# Side-chain swaps in a nanobody against a STAS/SEC14 protein

The target is a STAS/SEC14 domain-containing protein from Chloroflexota.

Target sequence: MNFKVTFNESTQIVESRVHCDFDWTLVETMIPEIGKHIIENGSNLIFIDFRRSKVMMSTIKIYETPRKIAEEFGKMGINAQKLRRAILIKPGQKDFDFLESVTSNNAQILKLFYEEELAMQWLISLRPIKVNLNN

Starting nanobody, numbered sequentially along the chain: EVQLLESGGGLVQPGGSLRLSCAASGRPISIYDMAWFRQAPGKERELVSEIIRFGSIFYADSVKGRFTISRDNSKNTLYLQMNSLKPEDTAVYYCNALRTRNDILYEYWGQGTLVTVSS

Every structure and binding outcome described here is computed rather than measured.

## Design 1

Swapping F to W at position 54, in CDR2, is predicted to strengthen binding. The starting nanobody has no reliable placement on the target, whereas this one settles with W54 against the target's E116. The larger ring may offer more packing surface, though there are no earlier contacts to compare. This becomes the current lead.

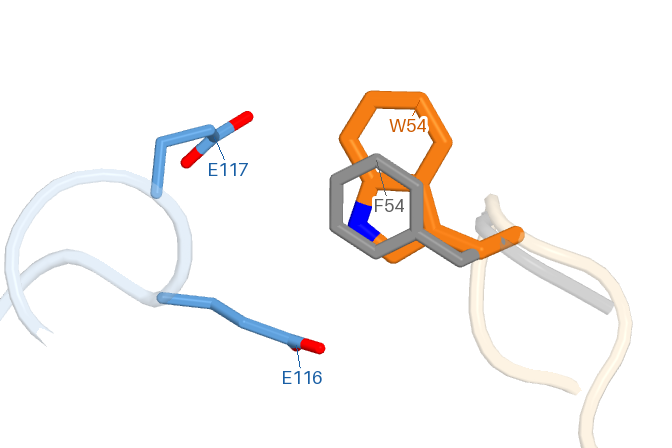
F to W at position 54 near target E116 and E117, with the old side chain gray, the new one orange and target residues blue. In every panel, a dashed line is a polar contact in that particular model; the description keeps to bonds found in a majority of the models.

## Design 2

With two CDR3 swaps, N to Q at position 96 and E to Q at position 107, the modelled interaction gets much weaker. In the current lead, N96 hydrogen-bonds to target R52, and E107 forms salt bridges with target R52 and K90. The variant cannot be placed reliably. Lost charge is a plausible cause, but the longer side chain at 96 could also contribute. Neither swap is kept.

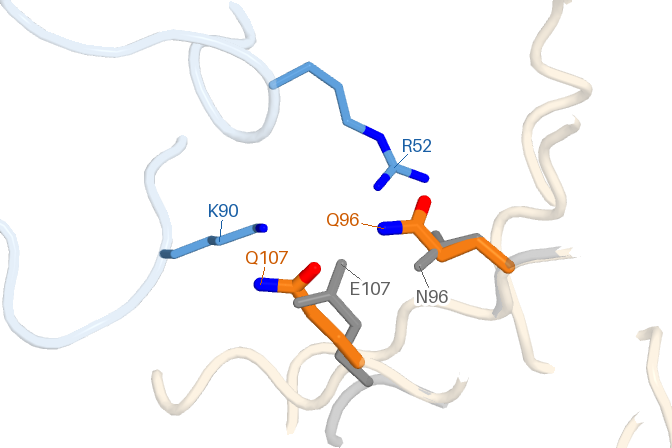
N to Q at position 96 and E to Q at position 107, overlaid on the earlier pose, with target R52 and K90.

## Design 3

Changing L to E at position 98 and I to E at position 104, both in CDR3, is predicted to boost binding. L98 lay against target R51, R52 and K90; E98 forms salt bridges with the latter two. Position 104, previously without a steady contact, now grazes target P91.

Elsewhere, the binder's S56 gains packing with target R17, D61 hydrogen-bonds to target N2, and D33 is no longer near the like-charged target E116. Binder F37 and L47 lose their contacts with target R52 and H19, respectively. An acid facing a basic patch makes chemical sense, although neither swap is tested alone. Both enter the current lead.

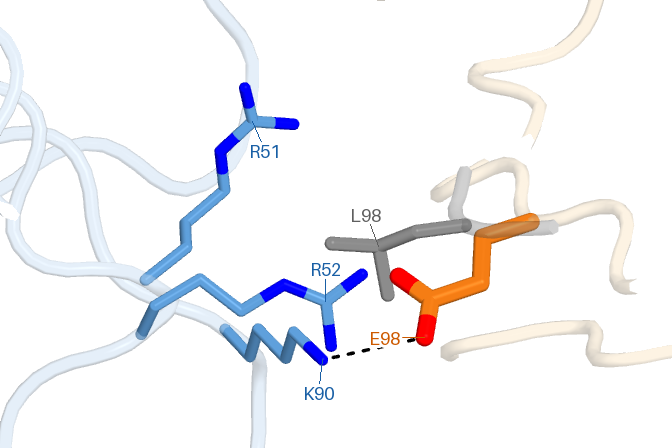
L to E at position 98, with target R51, R52 and K90.

## Design 4

The design with T to S at position 100, in CDR3, is expected to be a weaker binder. T100 rests against target P91 and Y114; serine keeps the proline contact and hydrogen-bonds to the Y114 backbone. Hydrogen bonds also appear to target E115 and E116, but binder S56 leaves target R17, and E98 loses its bridge to target R52 while gaining packing on K90. Threonine's methyl may help seat the loop, and T100 stays.

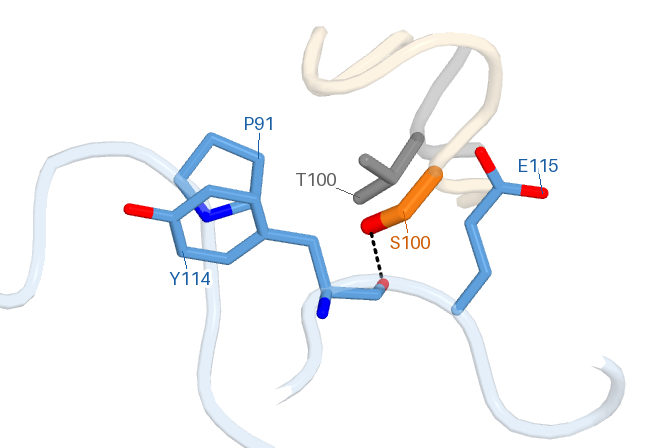
T to S at position 100, with target P91, Y114 and E115.

## Design 5

A swap of D to H at position 103, in CDR3, is predicted to diminish binding sharply. D103 leans on target Y114 close to target E115, so removing its charge might have relieved repulsion. Instead, no dependable complex emerges, perhaps because the ring fits poorly. The current lead keeps D103.

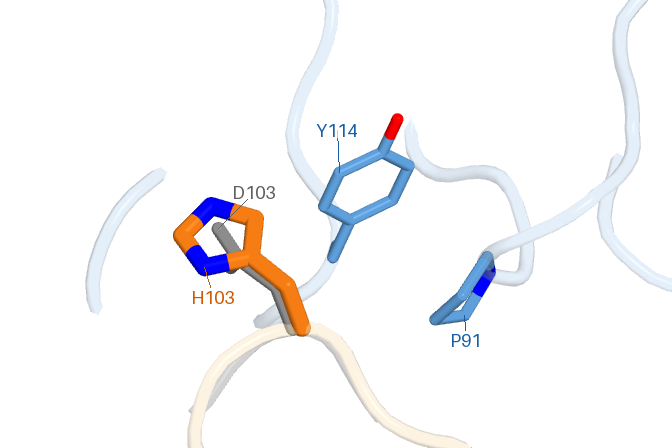
D to H at position 103, with target P91 and Y114.

## Design 6

Shortening E to D at position 50, in CDR2, is predicted to weaken binding. Both acids hydrogen-bond to target H19 and pair with target R52, but binder D61 loses its hydrogen bond to target N2. Keeping those contacts with a shorter reach may shift the nanobody. E50 is retained.

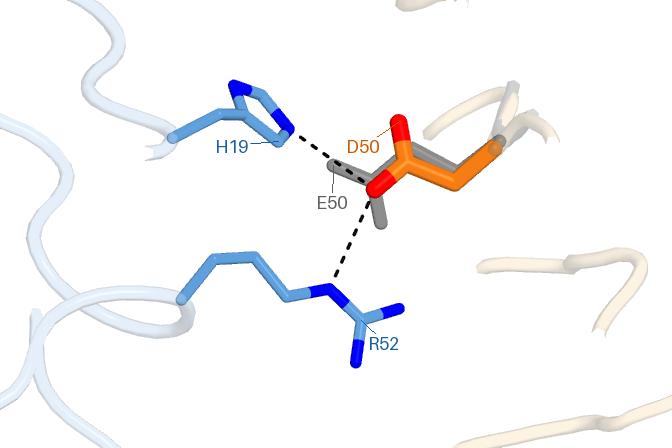
E to D at position 50, with target H19 and R52.

## Design 7

On swapping T to I at position 100, the modelled interaction gets far weaker. Threonine's fit against target P91 and Y114 gives way to an uncertain placement, and the swap is dropped. Since serine also fares worse, the site seems to favor threonine's combination of compact branching and a hydroxyl.

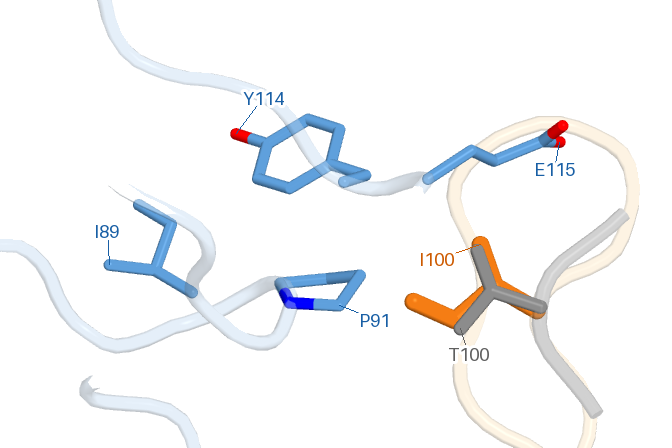
T to I at position 100, with target I89, P91, Y114 and E115.

## Design 8

Combining T to N at position 100 with L to I at position 105, in CDR3, is predicted to weaken binding greatly. Both original residues touch target P91, and the variant finds no convincing orientation. Packing around the proline may depend closely on shape, but either swap could be responsible. Both are discarded.

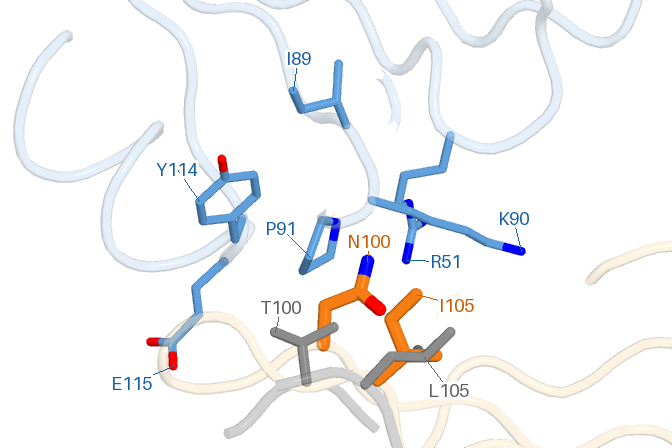
T to N at position 100 and L to I at position 105, with target R51, I89, K90, P91, Y114 and E115.

## Design 9

With I to M at position 52, in CDR2, the nanobody is expected to be a much weaker binder. I52 only brushes target R17, R51 and E116, yet methionine leaves the complex poorly defined. Such light contacts explain little, though a longer chain may lack room. The current lead is unchanged.

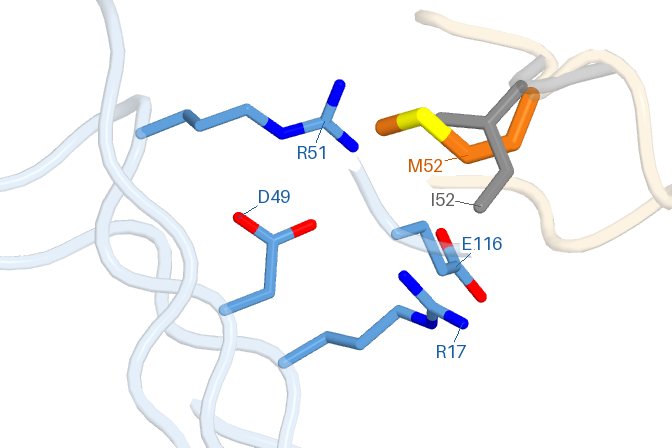
I to M at position 52, overlaid on the earlier pose, with target R17, D49, R51 and E116.

## Design 10

Together, R to E at position 53 in CDR2 and E to D at position 104 in CDR3 are predicted to diminish binding severely. R53 forms a salt bridge with target E117, while E104 merely skims target P91. The variant has no trustworthy arrangement and is set aside. Charge reversal opposite E117 is the likelier cause, although the swaps are not separated.

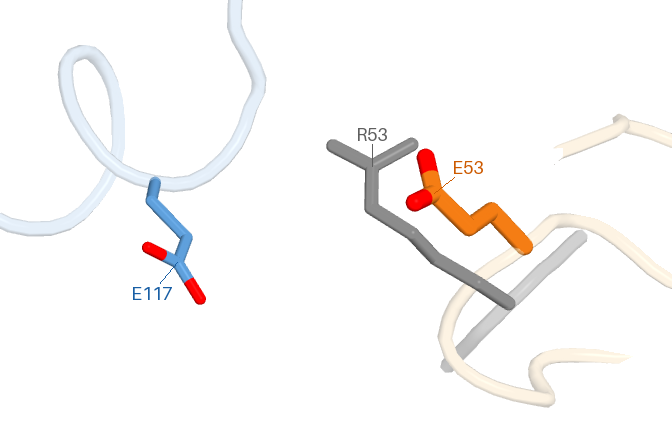
R to E at position 53, with target E117.

## Design 11

The swap of F to E at position 58, in CDR2, makes the modelled interaction much weaker. F58 lies across target N2 and H19; with glutamate, the docking becomes uncertain. A flexible, charged side chain probably cannot replace that flat packing surface, and F58 remains.

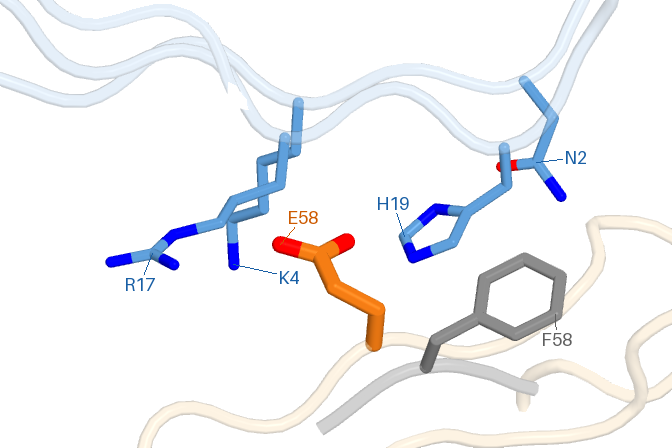
F to E at position 58, with target N2, K4, R17 and H19.

## Design 12

Changing R to T at position 101, in CDR3, is predicted to diminish binding. Either residue makes only glancing contact with target E115, but binder D61 loses its bond to target N2. Arginine may supply longer-range attraction to the acid, though the local contacts do not settle this. R101 stays.

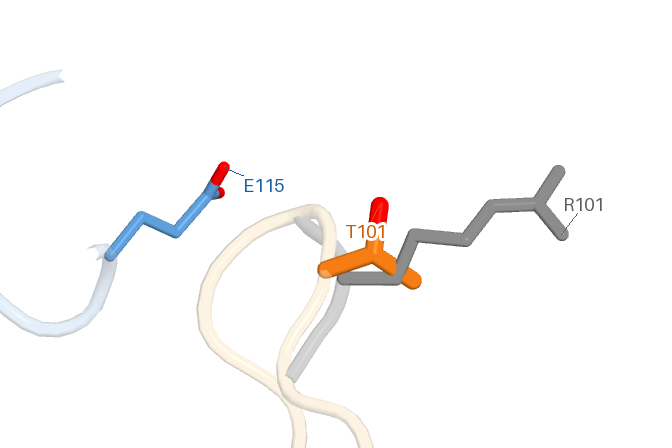
R to T at position 101, with target E115.

## Design 13

A design carrying S to R at position 56, in CDR2, is expected to be a far weaker binder. The small serine sits against target R17, where arginine would add bulk and a like charge. That may be why no clear binding mode is found. The swap is not carried forward.

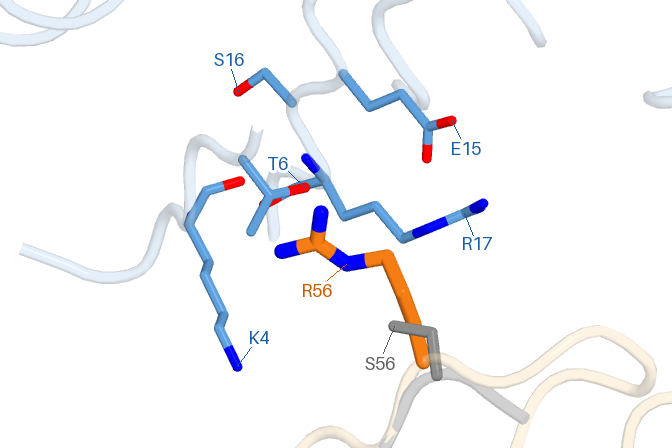
S to R at position 56, overlaid on the earlier pose, with target K4, T6, E15, S16 and R17.

## Design 14

Swapping N to L at position 102, in CDR3, is predicted to weaken binding markedly. N102 scarcely reaches target E115, so its contacts do not explain why the leucine variant lacks a reliable placement. Asparagine might support the loop's shape, and it is kept.

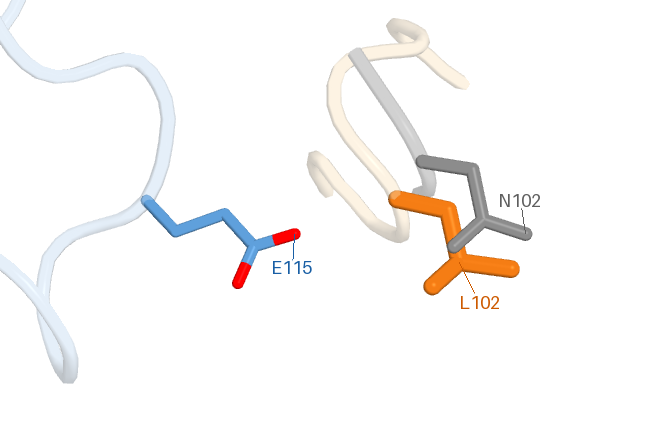
N to L at position 102, with target E115.

## Design 15

With I to V at position 52 and W to A at position 54, both in CDR2, the modelled interaction gets much stronger. V52 still brushes target R17 and R51, but no longer E116. Where W54 pressed against target E116 and E117, A54 just grazes R17 and E116. Binder E98 also loses its bridge to target R52.

These contacts do not explain the gain. Smaller residues may let the loop seat more comfortably, but tryptophan outperformed phenylalanine, so size alone is no rule at 54. The pair shares the credit and enters the current lead.

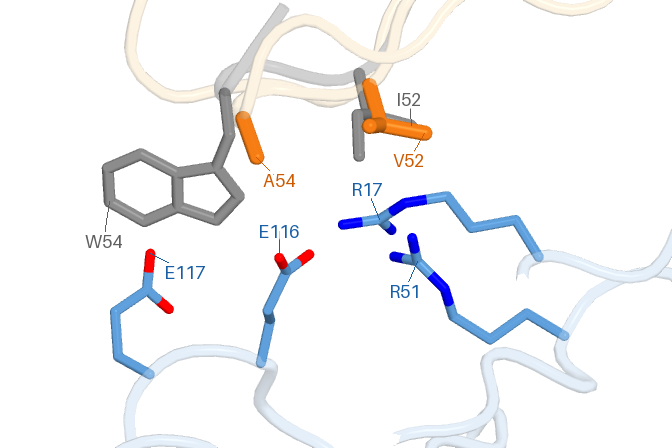
I to V at position 52 and W to A at position 54, with target R17, R51, E116 and E117.

## Design 16

Pairing E to A at position 50 with F to L at position 58, in CDR2, is predicted to diminish binding greatly. E50 engages target H19 and R52, and F58 covers target N2 and H19. Without the acid and the ring, the placement becomes doubtful. Both positions were sensitive to earlier single swaps, so both losses may matter. Neither swap is adopted.

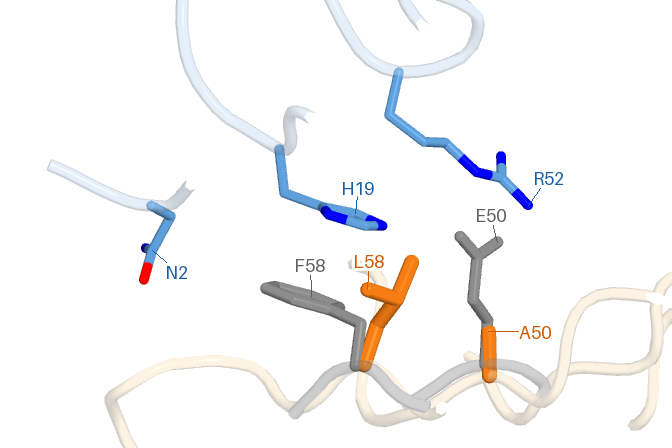
E to A at position 50 and F to L at position 58, overlaid on the earlier pose, with target N2, H19 and R52.

## What the predictions favor

Design 15 is the best overall, carrying V52, A54, E98 and E104. It is expected to be a much stronger binder than the starting nanobody, with moderate confidence in its modelled interface.

Final sequence: EVQLLESGGGLVQPGGSLRLSCAASGRPISIYDMAWFRQAPGKERELVSEIVRAGSIFYADSVKGRFTISRDNSKNTLYLQMNSLKPEDTAVYYCNAERTRNDELYEYWGQGTLVTVSS

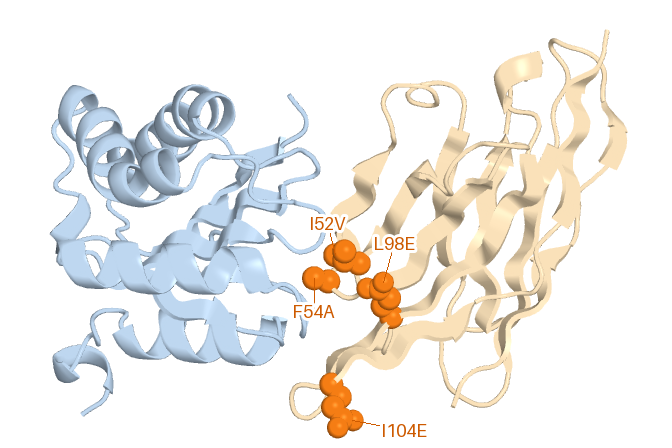
The whole final complex, with the target pale blue, the binder pale orange and side chains that differ from the start as orange spheres.

The predictions favor matched charges: binder acids at 33, 50 and 98 facing target R51, R52 and K90, respectively, and arginine at 53 facing target E117. They also favor an aromatic ring at 58 against target N2 and H19, and a small residue at 56 beside target R17. From the framework, L47 rests on target R52 and D61 hydrogen-bonds to target N2.

Around target P91 and Y114, the preferred surface comes from the binder's T100, D103 and L105, with threonine outperforming every alternative tried. Valine at 52 and alanine at 54 are favored as a pair. The predictions argue against removing or reversing paired charges, shortening E50, lengthening side chains at 52 or 56, and treating lightly contacting binder residues such as R101 and N102 as free to change.